# Fitting a minibinder to a SnoaL-like protein

A surface that mixes greasy side chains with charged ones poses a chemical problem: a binder must cover the hydrocarbon without stranding polar groups away from water. The site on this SnoaL-like domain-containing protein from Mesorhizobium is such a surface, assembled from a helix, strands and loops. All structures and binding outcomes described here were predicted computationally, not measured.

Target sequence: MEIRKGLDDLVQALRAKDIEALMAHYAAATVVFGIRPPLRIESADAYRKNFEAWFALVDGPIDYEVHELLVTVRDDVAFCYGLCHVRSKRTNGEKADYWVRVTSGLQLMSDRWMITHEHISMPIDLRTMQAQPEFQS

Starting minibinder, 90 residues: GFDDDSEDDFFLLQWLRFDIRFFNKGPAGAYRVIQILIRFIKRLKEKIEKLEEEGDDDSEELEEARENLDLAIEILGFAQRNYARLLAAA

Computed backbone of the complex, before any changes:
């Protein structure tokens, strides 16, 4: 399960805030739909800046758990999705604890599976138009 | 080339806004975020001043810095209202 091992390595890099190891998983032209502005991130260079901004607000490691991971592979294209539980201590002393749904598109490039698209979301309560960061049953 | 750290500033501001909305639940932590934003705004004002001294009032970098300053002031307002709410609830 080469893609699953690559995703495990990505998660370990993310937990350690190892920006170089993390960004090695992303193709230069990666497009990301995140849960915050902007509407889209259009390169790995920009996505790196998003991760760096996140890491700057986190004191210590990030607790990042992937649940319900499904991987579909055909030839040199793949996609995966799962539920990610994200917890950390912020530099202001507060704790962040939230869930996101993550979908990633991957392509085999130079014998390595690279992420070319990533989509992160939270459900929205349509009565209030509020994002729901807590896990909901 | 030019310094393009305006995108870095934008992402940091968006993460701070996210944290204020969902995870700034104690008055001490909320106060610390206000202090972070005040220092950040000061840095943005200094950046704008420097860019204005360099002579191109219509540069993309200057426009982006001004937009980030406006965003940071808006987020400071959110942070201050959150802090006031937490004090009233204490």
């Amino acid at each position: 399960m080469e893609i699953r091992k690559g995703l495990d390595d990505l998660v370990q890099a993310l937990r350690a805030k190892d920006i170089e190891a993390l960004m090695a998983h992303y193709a230069a032209a990666t497009v990301v739909f995140g849960i915050r502005p902007p509407l889209r991130i259009e390169s790995a260079d920009a996505y790196r800046k998003n991760f760096e901004a996140w890491f700057a607000l986190v004191d210590g490691p990030i607790d990042y758990e992937v649940h319900e991971l499904l991987v579909t592979v055909r030839d040199d294209v793949a996609f995966c999705y799962g539920l990610c539980h994200v917890r950390s201590k912020r530099t202001n002393g507060e704790k962040a604890d939230y869930w996101v749904r993550v979908t990633s598109g991957l392509q085999l490039m130079s014998d390595r599976w690279m992420i070319t698209h990533e989509h992160i979301s939270m459900p929205i309560d349509l009565r209030t138009m509020q994002a729901q960061p807590e896990f909901q049953s | 080339g030019f310094d393009d750290d305006s995108e870095d500033d934008f992402f940091l501001l968006q993460w701070l806004r996210f944290d204020i909305r969902f995870f700034n639940k104690g008055p001490a932590g909320a106060y610390r975020v206000i202090q972070i934003l005040i220092r950040f705004i000061k840095r943005l004002k200094e950046k704008i001043e420097k860019l204005e001294e360099e002579g191109d009032d219509d540069s993309e970098e200057l426009e982006e810095a001004r937009e980030n300053l406006d965003l940071a002031i808006e987020i400071l307002g959110f942070a201050q209202r959150n802090y006031a709410r937490l004090l009233a609830a204490a």

The binder's first helix lay across the site, while the following loop and second helix met the target around Asn92 and Glu94. Each step made one substitution in the working design, the best so far, and was compared with it.

## Step 1: W15Y

The calculation strongly disfavored W15Y. In the binder's first helix, Trp15 had rested against target Arg36, Ala53, Trp54 and Leu57 and hydrogen-bonded to both Asn50 and its backbone. With tyrosine, the binder could not be placed reliably. The smaller ring probably could not reproduce the indole's combination of broad surface and well-placed donor.

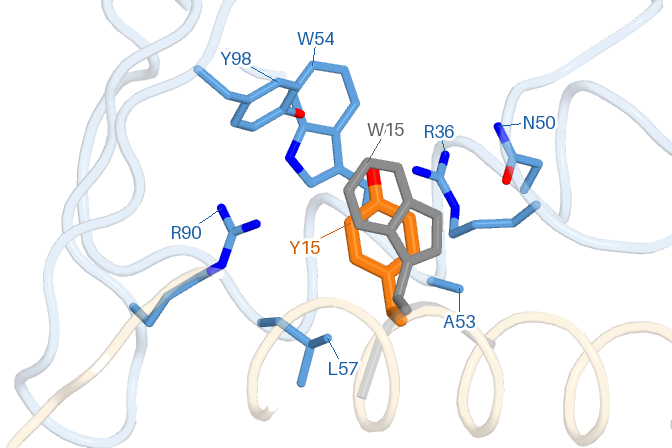
W15Y overlaid on the earlier pose near target Arg36, Asn50, Ala53, Trp54 and Leu57, with the old side chain gray, the new one orange and target residues blue. These views use one predicted model apiece and draw its polar contacts as dashes; the description keeps to bonds found in a majority of the models.

## Step 2: D19M

D19M was predicted to be very damaging. One helical turn along, binder Asp19 had formed a salt bridge with target Arg90. Methionine has no charge to offer an arginine, which may explain why this variant also lacked a dependable pose. The starting design remained in place.

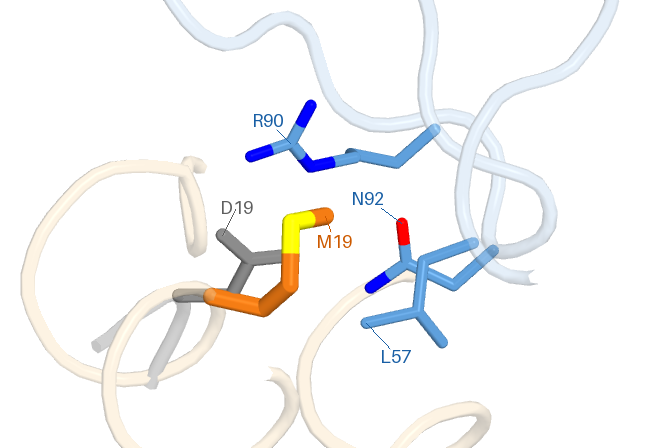
D19M overlaid on the earlier pose, with target Leu57, Arg90 and Asn92.

## Step 3: V33T

With V33T, the design was expected to be a stronger binder. Val33, in the second helix, had simply leaned on target Asn92, whereas threonine hydrogen-bonded to it. Threonine keeps valine's branched shape but trades a methyl for a hydroxyl, a plausible improvement beside an amide. Although binder Trp15 lost touch with target Leu57, this became the working design.

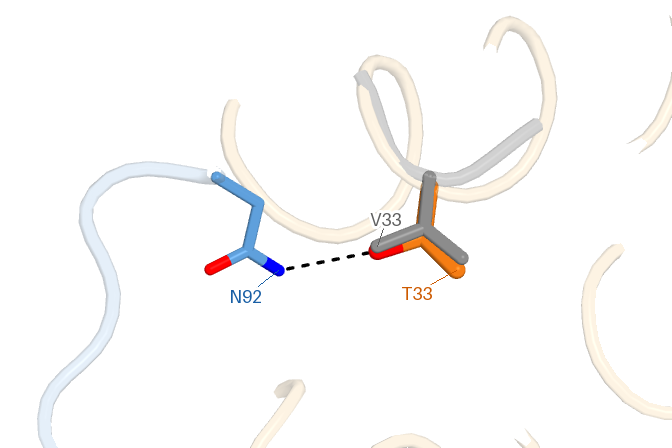
V33T beside target Asn92.

## Step 4: A30V

A30V was predicted to be very harmful. Ala30, also in the second helix, had only grazed target Glu94, and valine made no consistent contact. Elsewhere, binder Gly29 lost its backbone hydrogen bond to Asn92, binder Asp19 and Phe23 stopped packing against Arg90 and Asp97, respectively, and binder Glu7 came near the like-charged target Asp45. The branched side chain may have disturbed the binder's own packing and shifted its seating.

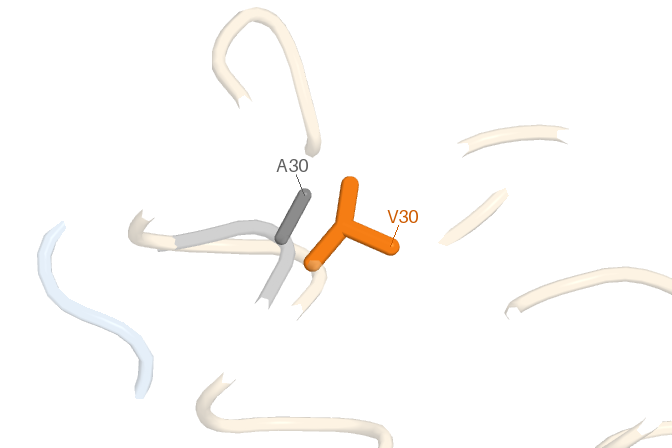
A30V, with no target residue close enough to draw.

## Step 5: D8F

The calculation favored D8F. Early in the first helix, Asp8 had touched target Lys49 but also sat near the negative charge of Glu52. Phenylalanine lay against Glu52 and Ala53 instead, and binder Asp5 gained contact with Lys49. Relief of repulsion and added nonpolar contact could both have contributed. The working design now carried V33T+D8F.

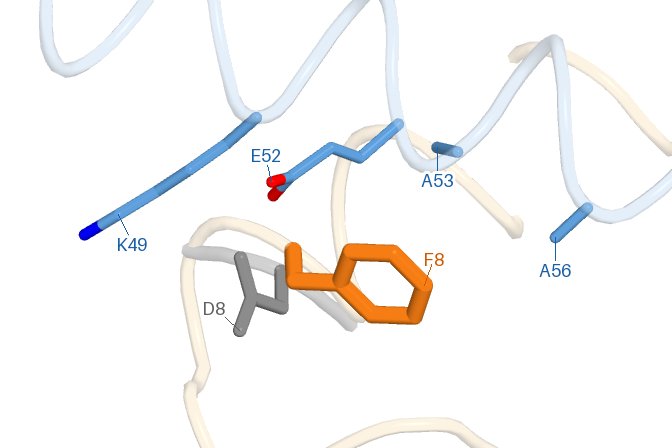
D8F with target Lys49, Glu52, Ala53 and Ala56.

## Step 6: R32K

R32K was predicted to be tolerated, without any gain. From the second helix, Arg32 had touched target Asn92 and hydrogen-bonded to its backbone. Lysine kept the contact without the bond, suggesting that this bond added little. Arginine was retained.

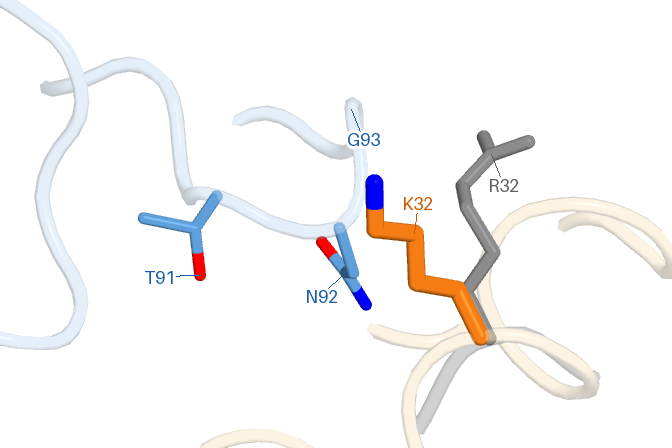
R32K near target Thr91, Asn92 and Gly93.

## Step 7: R21Q

The predicted effect of R21Q was neutral. Arg21, late in the first helix, had hydrogen-bonded to target Gln130, and glutamine did likewise. An uncharged partner apparently served this amide equally well. The working design was unchanged.

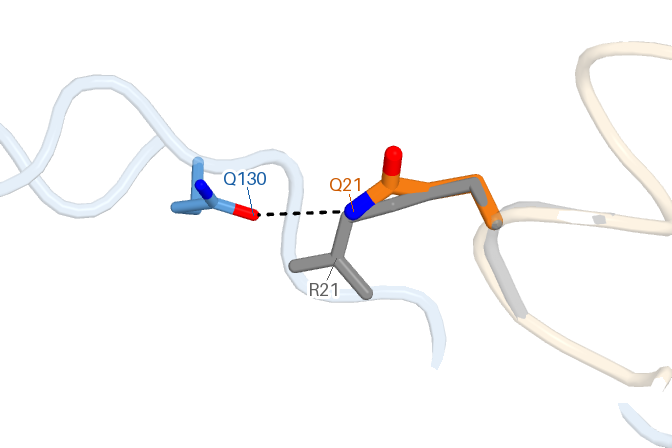
R21Q beside target Gln130.

## Step 8: F22Y

F22Y was predicted to be harmless but no improvement. Neighboring Phe22 had covered Ala131 and Pro133 in a target loop. Tyrosine stayed on Pro133 and exchanged the packing against Ala131 for a hydrogen bond to its backbone. This seemed an even trade, and phenylalanine stayed.

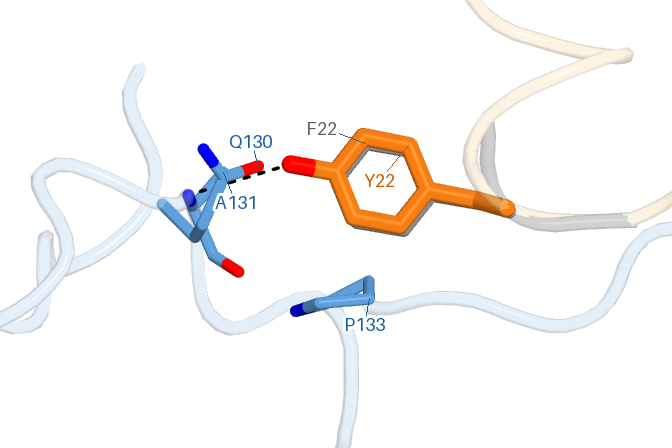
F22Y with target Gln130, Ala131 and Pro133.

## Step 9: F23Y

The F23Y variant was expected to be a weaker binder and was dropped. At the end of the first helix, Phe23 had lain along the target strand at Ala96, Asp97 and Tyr98. Tyrosine preserved those contacts and added a hydrogen bond to the Asp97 backbone, so the contacts alone did not explain the decline. Perhaps taking the hydroxyl out of water cost more than the bond returned.

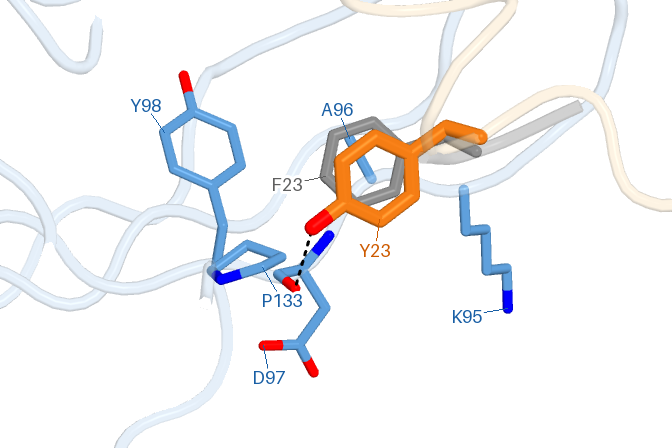
F23Y with target Lys95, Ala96, Asp97, Tyr98 and Pro133.

## Step 10: G29S

G29S was heavily disfavored by the calculation. Near the start of the second helix, Gly29 had used its backbone to hydrogen-bond to target Asn92. Serine instead touched Asn92 and Glu94 and bonded to the latter, while the Asp19–Arg90 and Phe23–Asp97 packing between binder and target disappeared. Even a small side chain probably obstructed the close approach that glycine allowed, so glycine remained.

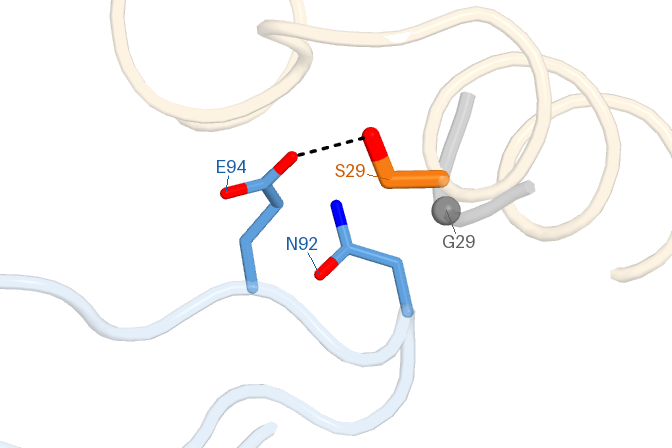
G29S beside target Asn92 and Glu94.

## Step 11: F11Y

F11Y left predicted binding essentially unchanged. Phe11, in the first helix, had nestled among target Pro38, Ile41, Lys49 and Asn50, and tyrosine met the same residues. The shared ring presumably did the work, and the substitution was not adopted.

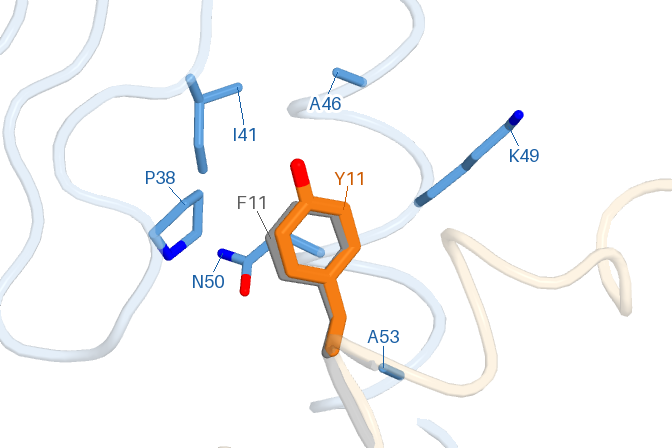
F11Y among target Pro38, Ile41, Ala46, Lys49, Asn50 and Ala53.

## Step 12: L12Y

The calculation was indifferent to L12Y. Binder Leu12 had faced Ala53 and Leu57 on the target helix, and tyrosine extended that contact to Ala56. This nonpolar patch seemed to have room for a larger residue without rewarding it. Leucine was kept.

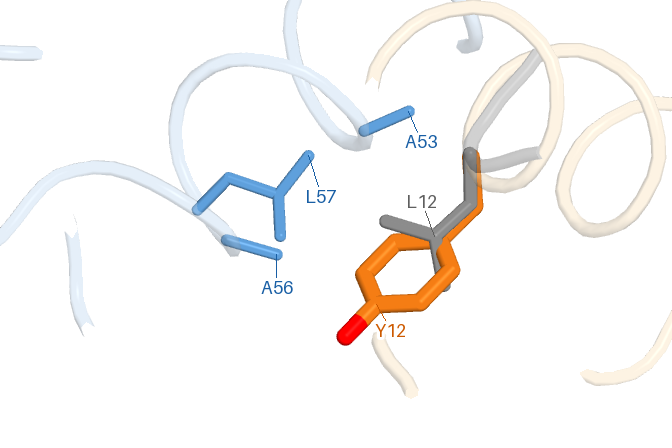
L12Y against target Ala53, Ala56 and Leu57.

## Step 13: F18I

F18I was expected to give a much weaker binder. From the middle of the first helix, Phe18 had reached target Ile35, Arg36, Tyr98 and Met122, of which isoleucine retained only Arg36. Binder Asp19 and Phe23 again lost packing against Arg90 and Asp97, and Gly29 lost its bond to Asn92. A short, branched residue probably left this largely hydrophobic pocket underfilled. The substitution was discarded.

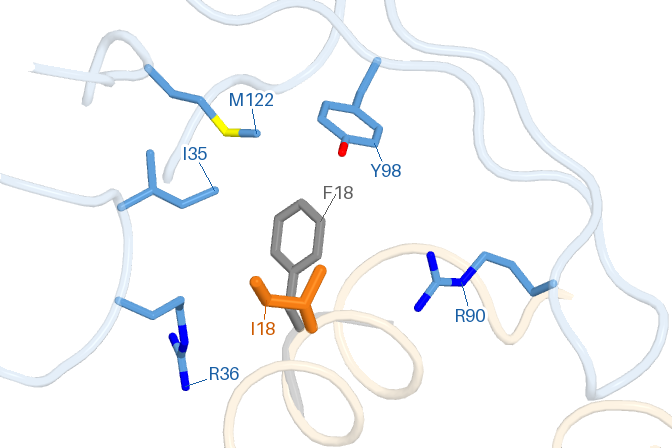
F18I with target Ile35, Arg36, Arg90, Tyr98 and Met122.

## Step 14: F10Y

F10Y was predicted to be tolerated, with no advantage. Phe10, in the first helix, had rested on the target loop's Pro37 and Pro38, as did tyrosine. Proline rings pair well with aromatic faces, which both residues supply. The working design stayed as it was.

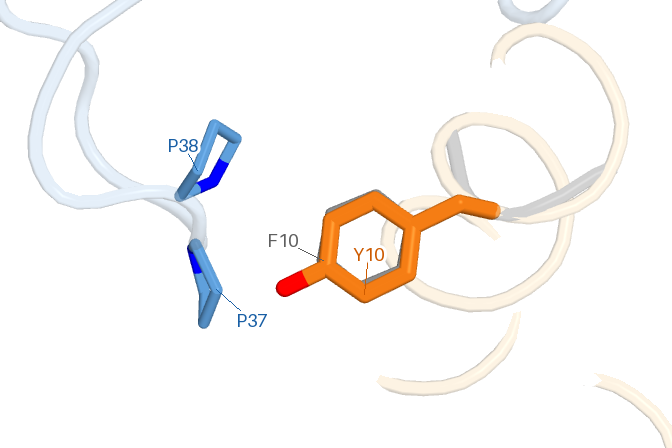
F10Y against target Pro37 and Pro38.

## Step 15: F18L

The calculation judged F18L severely damaging. Where binder Phe18 had spanned target Ile35, Arg36, Tyr98 and Met122, leucine merely brushed Ile35, and binder Phe23 lost contact with Asp97. Together with isoleucine, this suggested that hydrophobicity alone was insufficient: the pocket seemed to need the ring's reach and flat shape. Phenylalanine stayed.

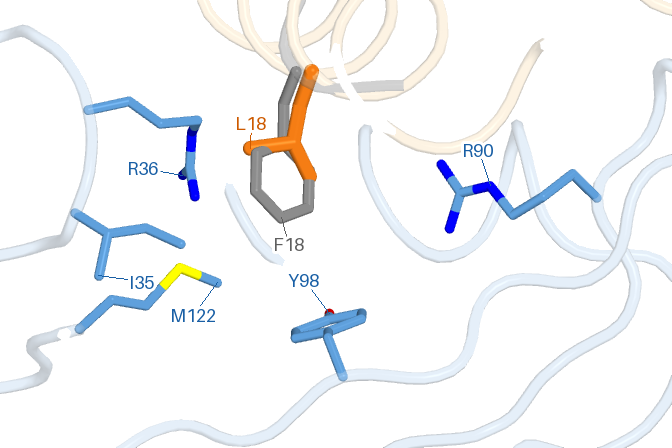
F18L with target Ile35, Arg36, Arg90, Tyr98 and Met122.

## Step 16: K25L

K25L was predicted to be highly harmful. In the loop between the helices, Lys25 had hydrogen-bonded through its backbone to target Glu94, whereas leucine only pressed against that residue. Binder Phe22 gained contact with Met122, but Arg21 lost its bond to Gln130, and Asp19 and Phe23 lost packing against Arg90 and Asp97. Leucine has the same backbone groups, so the cause was probably indirect, perhaps a shifted loop or the missing positive charge near Glu94.

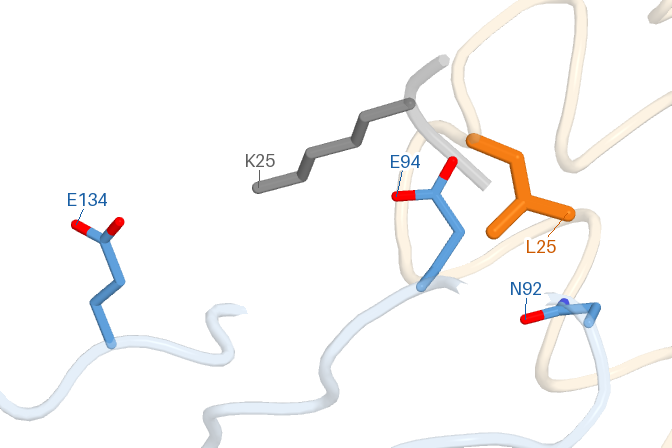
K25L near target Asn92, Glu94 and Glu134.

## What this target wants

The best design was V33T+D8F. It had a confidently modelled interface and was expected to be a much stronger binder than the starting design.

Final sequence: GFDDDSEFDFFLLQWLRFDIRFFNKGPAGAYRTIQILIRFIKRLKEKIEKLEEEGDDDSEELEEARENLDLAIEILGFAQRNYARLLAAA

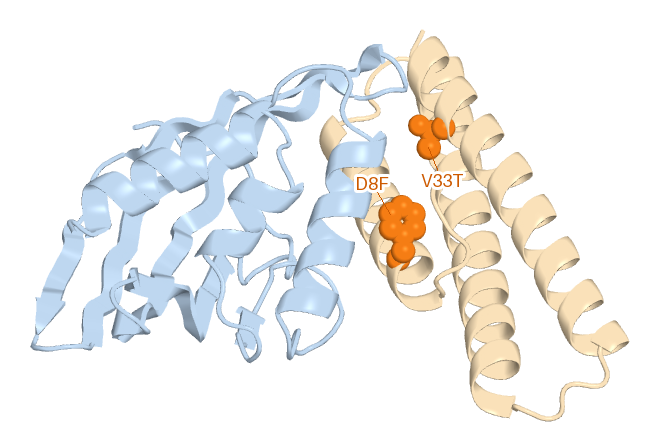
The final complex, with the target pale blue, the binder pale orange and the side chains that differ from the start as orange spheres.

The predictions favored a first helix anchored by tryptophan at binder position 15 near target Asn50 and Trp54, aspartate at 19 opposite Arg90, and phenylalanine at 18 among Ile35, Tyr98 and Met122. They also preferred phenylalanine to aspartate at 8, beside target Glu52, and threonine to valine at 33, beside Asn92.

Other binder positions were more forgiving. Either phenylalanine or tyrosine suited 10, 11 and 22, leucine or tyrosine suited 12, arginine or glutamine suited 21, and arginine or lysine suited 32.

The calculations argued against shrinking the aromatic anchors, removing the charge at 19, adding a hydroxyl to Phe23, putting leucine in place of Lys25, or enlarging Gly29 and Ala30. A new hydrogen bond was no guarantee of better predicted binding, and it appeared most useful when the side chain kept its shape and the surrounding fit was largely undisturbed.